The surface of a CpXC domain-containing protein from Chloroflexota poses a mixed chemical problem. At the site considered here, aromatic and aliphatic side chains lie among acids, arginines and prolines, so a binder has to cover greasy surface without stranding charged groups away from water. The binder was a 125-residue nanobody, mutated stepwise, with each design compared against the best so far, the baseline. All structures and binding effects came from computation rather than experiment.

The target sequence: MIRVTCFRCRRRFELDPVWVGVELQRQRSRGKSPRHFQAHCPACRAINKISVDEMRKDLEAVSEAIAAALAQQEGAEPAPDSPQPSTAS

The starting nanobody: QVQLVESGGGSVQAGGSLRLSCAASGYTLRFLVMGWFRQAPGKEREGVAALRSNGRPTYYADSVKGRFTVSLDNAKNTVYLQMNSLKPEDTALYYCAASHYSVSEFYDPSVYQYWGQGTQVTVSA

Computed backbone of the complex, before any changes:
């Protein structure tokens, strides 16, 4: 688990490194190169920026699980940069 | 994009059983915590049961311990609440909730990101 202490309210919360890895890969497939992962504090909603480099060991430790999760989502996820239906209402 | 849909509510006599289901759909469904909440008329929403994504229960309200069991089927992205020995005071609208984040306050509704529409449970004496 990746542990975060909110910079604003000091609430402690955890991130799943597999979920972080999947979300980072989604951004890369959209042509982005994120240096930070943005996590909203569940208590105060402040955006906490966690360095991708600082999470590298955590992400590498679950790299096979990240790859498996991406493969499992392939049929349910829209293609990168594809239009998605939006709810106008 | 995440949608949670509850089912399995209904009316039952005291002492009966119901099994609630919460099916999750959408993109990036890796929740870290999932839980059940309930709200009776005129009362605040309260935590009933919660578990981590590994299927391990993390919380039961004292009023339901020994009677309710929360469980998870990861292959179906579905959380269950088995409710046994139901009492009239269990009557409420039951909500499923989930979050990509884990916090120590599993009972606190304000820390959950996604919510279902609720399913009514009515227990008659």
């Amino acid at each position: 688990m990746i542990r975060v202490t909110c910079f604003r309210c000091r609430r402690r919360f955890e991130l799943d490194p597999v979920w972080v890895g999947v979300e980072l890969q989604r951004q890369r497939s959209r042509g982005k190169s994120p240096r930070h992962f943005q996590a909203h504090c569940p208590a105060c909603r402040a955006i906490n920026k966690i360095s991708v480099d600082e999470m590298r060991k955590d992400l590498e430790a679950v790299s096979e699980a990240i790859a498996a999760a991406l493969a499992q989502q392939e049929g349910a996820e829209p293609a990168p940069d594809s239009p998605q239906p939006s709810t106008a209402s | 994009q995440v949608q949670l849909v509850e089912s399995g509510g209904g009316s039952v006599q005291a002492g009966g059983s119901l099994r609630l289901s919460c099916a999750a759909s959408g993109y990036t469904l890796r929740f870290l915590v999932m839980g059940w909440f309930r709200q009776a008329p005129g009362k605040e929403r309260e935590g009933v049961a919660a578990l981590r994504s590994n299927g391990r229960p993390t919380y039961y309200a004292d009023s339901v311990k020994g009677r309710f069991t929360v469980s998870l089927d990861n292959a179906k992205n579905t959380v269950y609440l088995q409710m046994n020995s139901l009492k009239p005071e269990d009557t409420a609208l039951y909500y499923c909730a989930a979050s990509h984040y884990s916090v120590s306050e599993f009972y606190d509704p304000s820390v959950y990101q996604y919510w279902g529409q609720g399913t009514q449970v009515t227990v008659s004496a």

Residues are numbered sequentially along each chain, not by an antibody scheme. In the starting model, the nanobody's CDR3 loop lay along a target strand, with Ser102 hydrogen bonding to the backbone of Glu14 and Tyr101 nestled among nonpolar side chains. CDR1 reached the helix carrying the target's Trp19, while the binder's Arg30, Arg52 and Glu105 formed salt bridges with Asp16, Glu14 and Arg11, respectively.

The first design carried G26R, in CDR1, and was predicted to bind better. Neither the glycine nor the arginine kept a steady contact with the target, but the pose moved. The binder's Leu29 settled against Trp19, and its His100 gained a backbone hydrogen bond with Asp16. In exchange, its Tyr27 left the target's own Arg26, and its Arg30 left Val18. The benefit was probably indirect, perhaps a change in the shape of the loop. This design became the baseline.

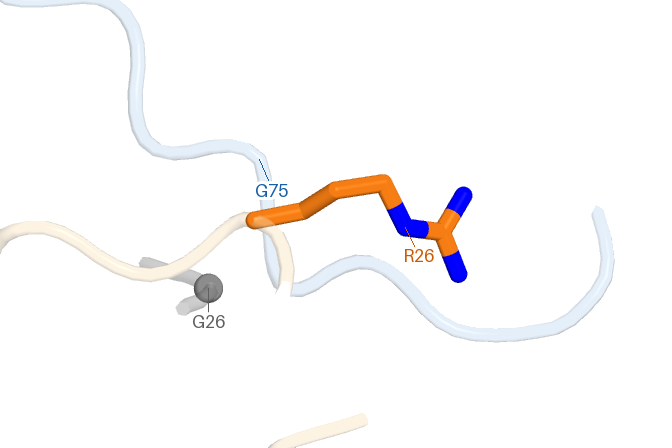
G26R near the target's Gly75, with the old binder laid onto the new pose, the old side chain in gray, the new one in orange and target residues in blue. These views use one predicted model apiece and draw its polar contacts as dashes; a bond that most other predictions lack is treated as absent in the text.

Combining R26L with Y101L, in CDR3, gave a design that underperformed in silico. Tyr101 had rested against the target's Phe13, Leu15, Trp19, Ala39 and Pro42 while hydrogen bonding to the backbone of His40. Leucine is also hydrophobic, but it is shorter and has no hydroxyl. No reliable pose emerged, and this design could not show how the loss was shared between the mutations.

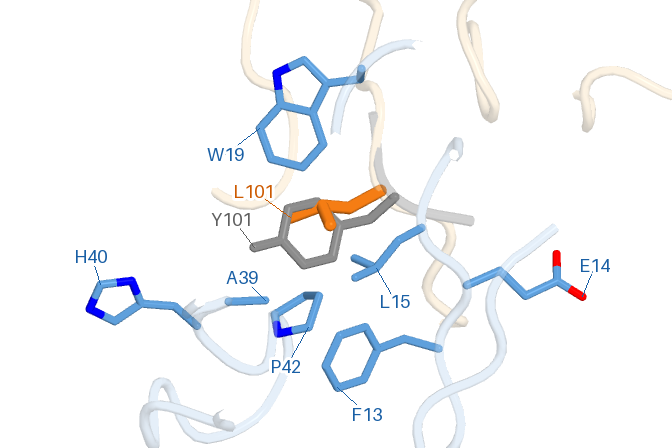
Y101L among the target's Phe13, Leu15, Trp19, His40 and Pro42.

R26L on its own was also predicted to bind worse, again without a trustworthy pose. It could therefore account for the previous result, leaving the effect of Y101L unknown. Because the binder's Arg26 had no lasting partner, contacts do not explain its advantage over leucine and glycine. A loose attraction to the target's acidic residues is one possibility. The arginine stayed.

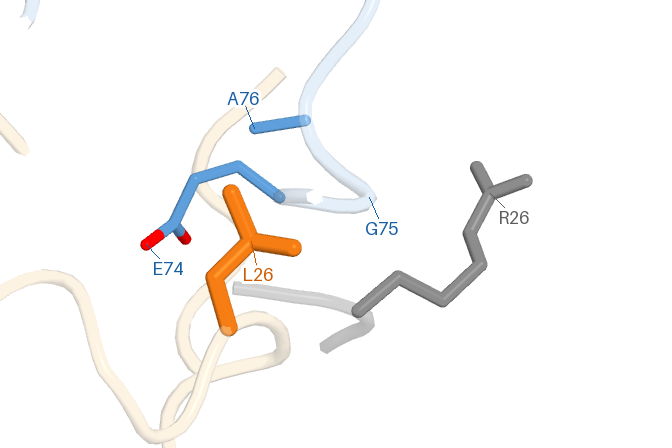
R26L near the target's Glu74, Gly75 and Ala76, with the variant laid onto the earlier design's pose.

With S110G, in CDR3, the nanobody outperformed the baseline in silico by a wide margin. The serine had only grazed the target's Pro42 and Arg45, and the glycine just brushed Pro42. Elsewhere, the binder's Tyr101 lost its contact with Ala39, and its Val111 eased away from Pro42, so added contact was not the explanation. Glycine can adopt backbone angles that other residues find costly, which may have let the loop sit more comfortably. S110G was carried forward.

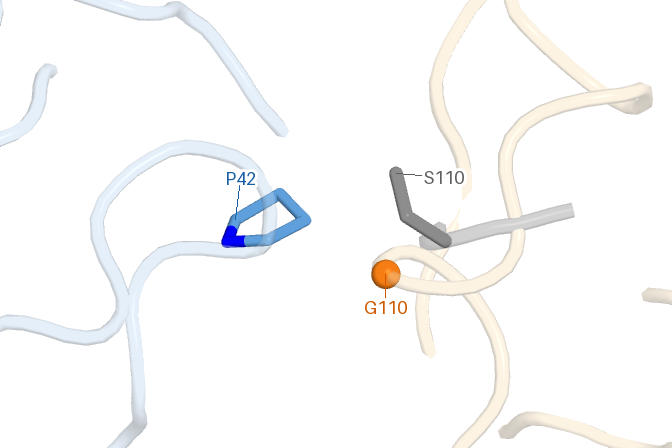
S110G beside the target's Pro42.

R30G, back in CDR1, was predicted to bind far worse. Arg30 had started out in a salt bridge with the target's Asp16, but in the baseline it made only glancing contact there. The glycine variant could not be placed with confidence. Even a loosely held positive charge may have helped beside an aspartate, or glycine may have made this part of the loop too floppy.

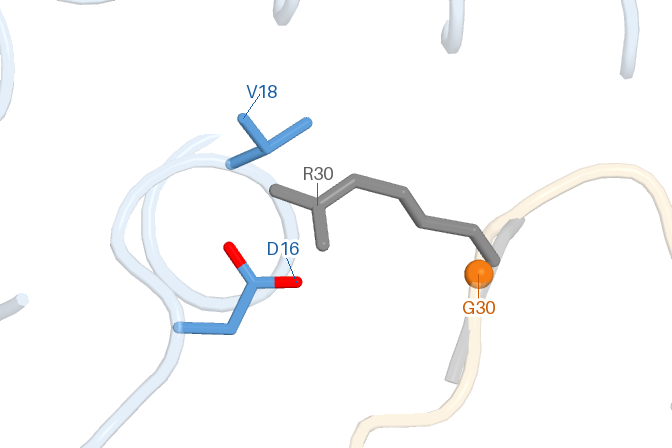
R30G near the target's Asp16 and Val18.

Next door, L29S underperformed heavily in silico. Leu29 had leaned against Trp19 and Val22 on the target's helix, where its branched hydrocarbon could shield both from water. Serine is too small and polar to do the same, and the loss of that cover probably explains why no dependable pose was found.

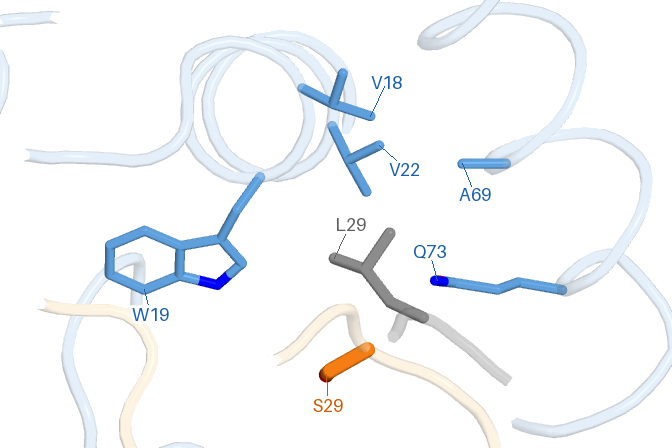
L29S facing the target's Val18, Trp19, Val22, Ala69 and Gln73.

The CDR3 mutation S104D left predicted binding about the same. Neither serine nor aspartate engaged the target consistently, which suggests that the new charge could remain in water. The binder's Tyr27 picked up a hydrogen bond and some packing with the target's Gln72, to no net benefit, and the baseline kept its serine.

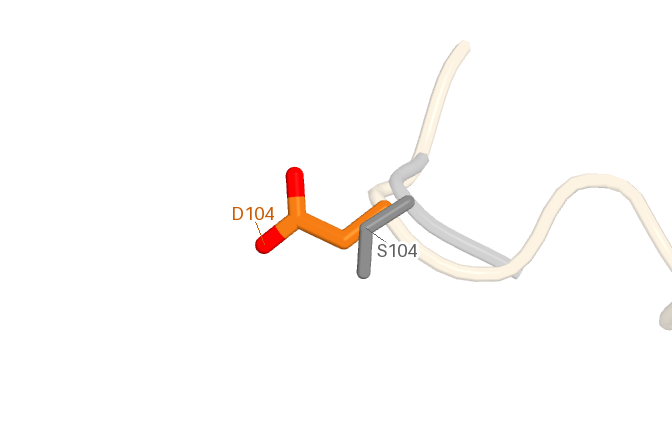
S104D, with no target residue close enough to be drawn.

When L29S and R30G were made together, the design was predicted to bind much worse. It gave up both the leucine that had covered the target's Trp19 and Val22 and the arginine near Asp16, and its pose was uncertain. Each mutation had been costly alone, and neither rescued the other.

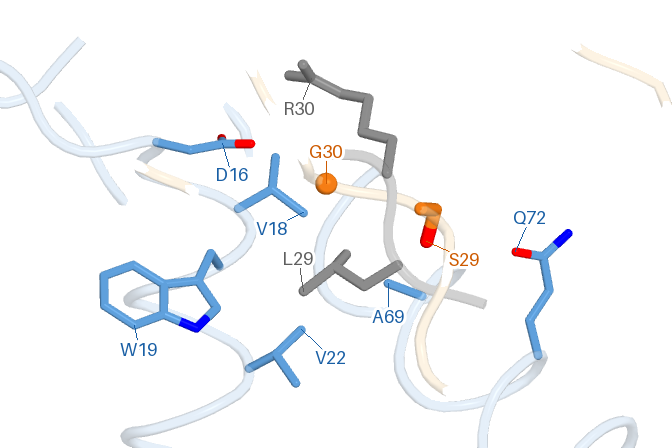
L29S and R30G near the target's Asp16, Val18, Trp19 and Val22, with the variant laid onto the earlier design's pose.

A pair of CDR3 mutations, V103S and V111L, strongly outperformed the baseline in silico. Serine kept the valine's contact with the target's Phe13. At position 111, where valine had only skimmed Pro42, the longer leucine sat firmly against the proline ring, a good nonpolar partner for it. The pose also shifted, bringing the binder's Tyr27 against Gln73 and returning its Tyr101 to Ala39. The leucine's extra reach is a plausible explanation, but neither mutation was tested alone, so the credit belongs to the pair. Both entered the baseline.

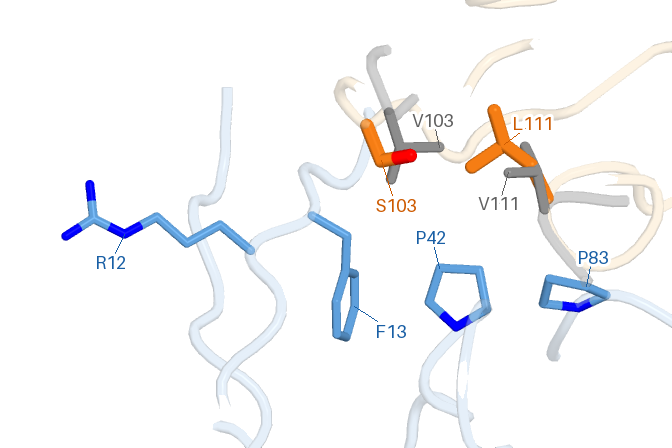
V103S and V111L with the target's Arg12, Phe13, Pro42 and Pro83.

Lengthening a CDR3 acid through D108E made no real difference to predicted binding. Asp108 had lightly touched the target's Pro42 and Ala43, whereas glutamate reached far enough to form a salt bridge with Arg11. However, the binder's Glu105 lost its own bridge to that arginine, and its Tyr27 slipped off Gln73. One acid had apparently just replaced another, and the mutation was not kept.

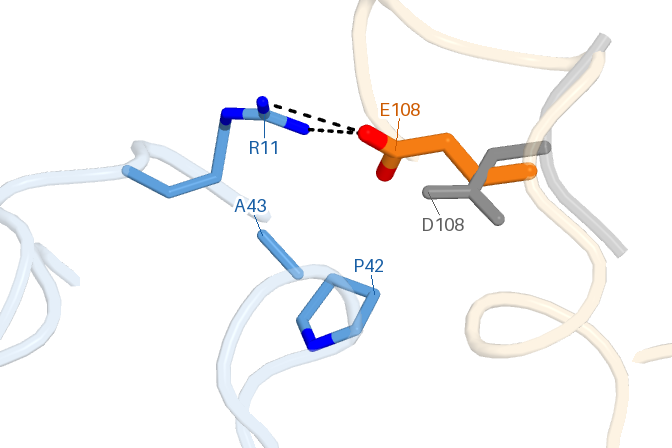
D108E near the target's Arg11, Pro42 and Ala43.

D108S, which removed that charge, likewise performed on a par with the baseline in silico. The serine made only a faint contact with the target's Pro42. Since aspartate, glutamate and serine all fared similarly, position 108 seemed tolerant of polar side chains, charged or not. Asp108 remained.

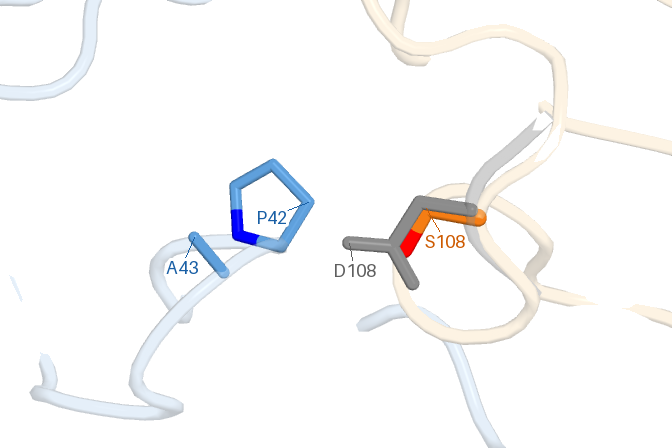
D108S beside the target's Pro42 and Ala43.

Predicted binding was far worse for Y27F in CDR1 together with Y101H in CDR3. Tyr27 had lain against the target's Gln73, and phenylalanine kept its ring but dropped the hydroxyl. Tyr101 had bonded to the His40 backbone from within its nonpolar pocket, which by now included Pro83. Histidine is smaller and more polar, making it the likelier culprit, although the mutations were not separated and the model offered no credible pose.

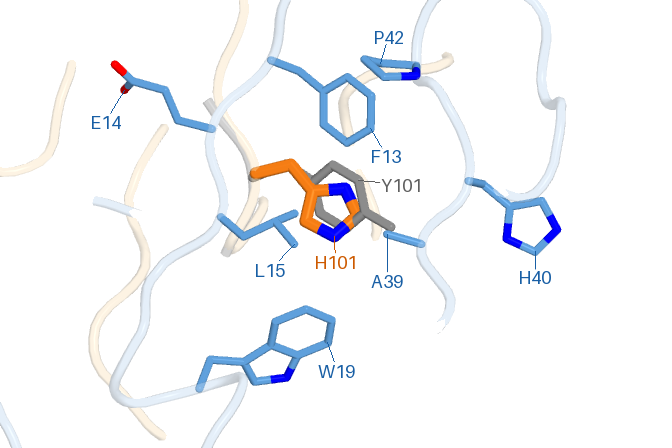
Y101H among the target's Phe13, Leu15, Trp19, His40 and Pro42.

Y112K, toward the end of CDR3, underperformed by a large margin in silico. The tyrosine had been only marginally in touch with the target's Pro83 and Gln84, and the lysine found no stable partner. The binder shifted, its Tyr27 leaving Gln73 and its Leu32 leaving Asp16, and a new salt bridge from its Glu105 to Arg12 did not compensate. Such scattered effects suggest that the aromatic ring had been supporting the nanobody's own loop.

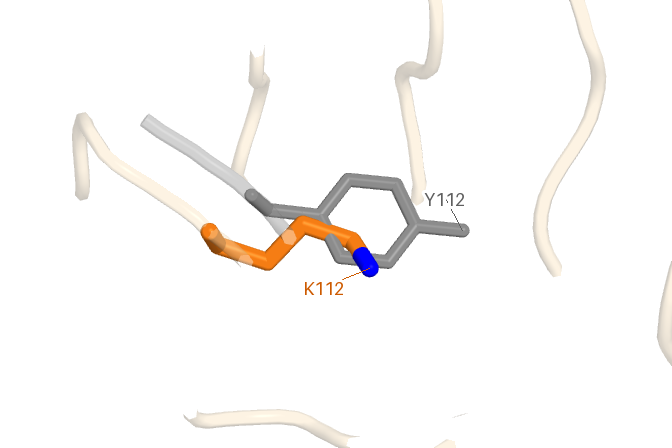
Y112K, with no target residue near enough to be shown.

The design with Y101D was predicted to bind far worse, and its pose could not be established. Here the CDR3 tyrosine was changed alone. Aspartate offered no ring to lay against the target's Phe13, Leu15, Trp19 and Pro42, and was probably too short to reach the His40 backbone. It would also have put a charge in hydrophobic surroundings, where shedding water is expensive.

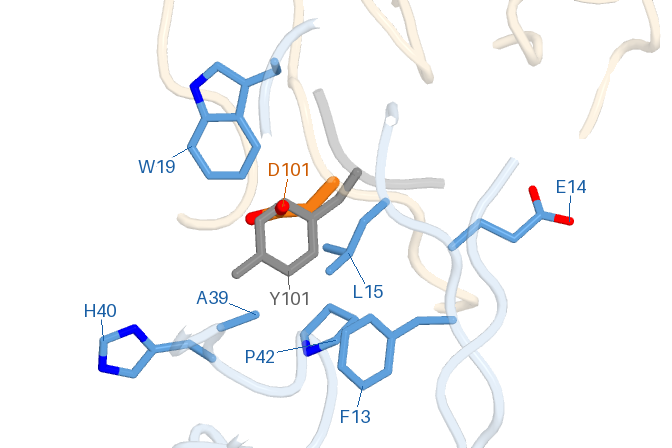
Y101D among the target's Phe13, Leu15, Trp19, Ala39, His40 and Pro42.

L29I came out roughly level with the baseline in silico. Leucine, in CDR1, was by then contacting only the target's Trp19. Isoleucine reached Val22 as well, while the binder's Leu32 lost touch with Asp16. Set beside the serine result, this suggested that hydrophobic bulk mattered more here than the exact branching. The leucine was retained.

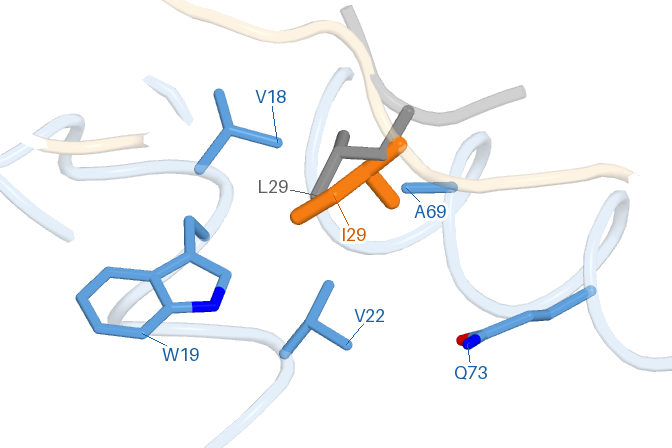
L29I facing the target's Val18, Trp19, Val22, Ala69 and Gln73.

Introducing proline into CDR3 with S103P gave a design predicted to bind much worse. The serine had lain against the target's Phe13, but the proline merely grazed Pro42, and the pose changed. The binder's Tyr101 gained packing with His40, yet its His100 lost the backbone hydrogen bond to Asp16, and its Tyr27 and Leu32 came away from Gln73 and Asp16. Valine and serine had both been accommodated here, so proline's constrained backbone may have distorted the segment running along the target's strand.

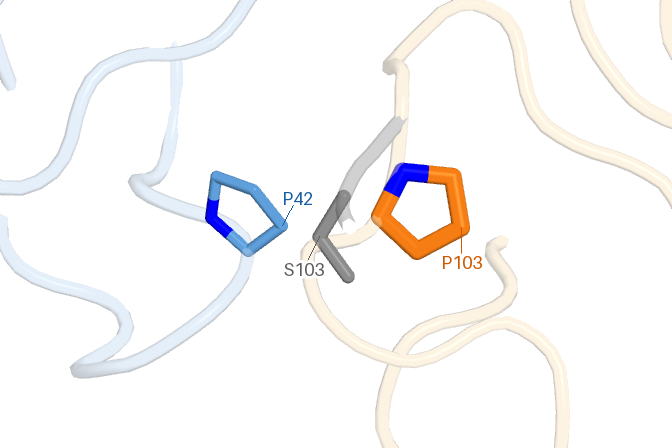
S103P near the target's Pro42, with the old binder laid onto the new pose.

H100I, in the same segment, fell far short of the baseline in silico and yielded no convincing pose. His100 had set its ring against the target's Trp19 while its backbone bonded to Asp16. Isoleucine could in principle make that bond too, but it lacks a flat face for the tryptophan, and its branching close to the main chain may have crowded the pairing.

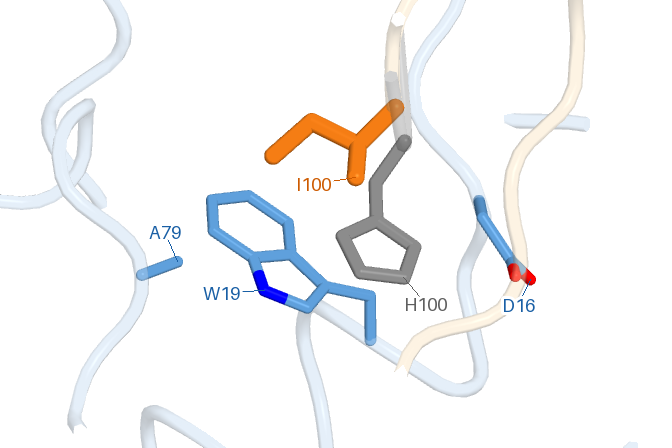
H100I near the target's Asp16, Trp19 and Ala79.

With S102Y and Q113W, both in CDR3, the nanobody was predicted to bind far worse. Ser102 had paired backbone to backbone with the target's Glu14, and Gln113 had rested against Pro83. Both replacements were much bulkier, and either could have kept the surfaces from closing. With no reliable pose and no separate test, neither could be singled out.

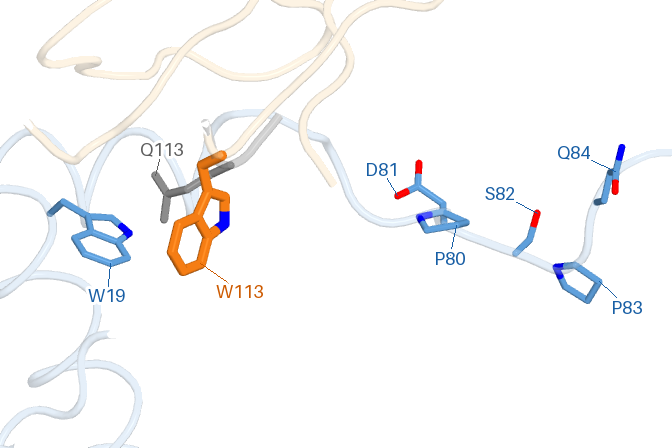
Q113W near the target's Trp19, Pro80, Pro83 and Gln84.

The best design overall thus carried G26R, V103S, S110G and V111L. It was predicted to bind far better than the starting nanobody, and its interface was modelled with confidence.

Its sequence: QVQLVESGGGSVQAGGSLRLSCAASRYTLRFLVMGWFRQAPGKEREGVAALRSNGRPTYYADSVKGRFTVSLDNAKNTVYLQMNSLKPEDTALYYCAASHYSSSEFYDPGLYQYWGQGTQVTVSA

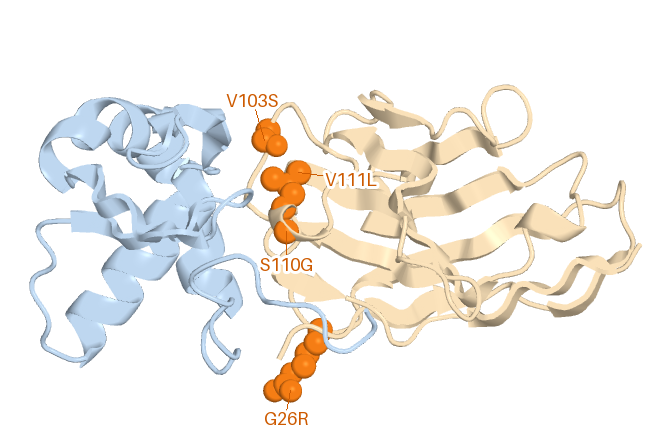
The final complex, with the target in pale blue, the binder in pale orange and the side chains that differ from the start as orange spheres.

For this target, the predictions favor a binder centered on CDR3 positions 100 to 103. Tyrosine at 101 fills the pocket around the target's Phe13, Leu15, Trp19 and Pro42 and bonds to the His40 backbone. On either side, histidine at 100 and serine at 102 pair with the backbones of Asp16 and Glu14. The target's Trp19 is further covered by that histidine's ring and by leucine or isoleucine at 29, while leucine at 111, favored together with serine at 103, covers Pro42. The binder's Arg52 and Glu105 meet the opposite charges of Glu14 and Arg11.

The predictions also favor arginine at 26 and 30, glycine at 110 and tyrosine at 112, though these make little direct contact, and they leave room for polar substitutions at 104 and 108. They argue against a charge in the tyrosine pocket, a small polar residue at 29, isoleucine at 100, proline at 103, and large aromatics at 102 and 113 together. New salt bridges to the target's arginines brought no predicted gain when existing contacts were lost along the way.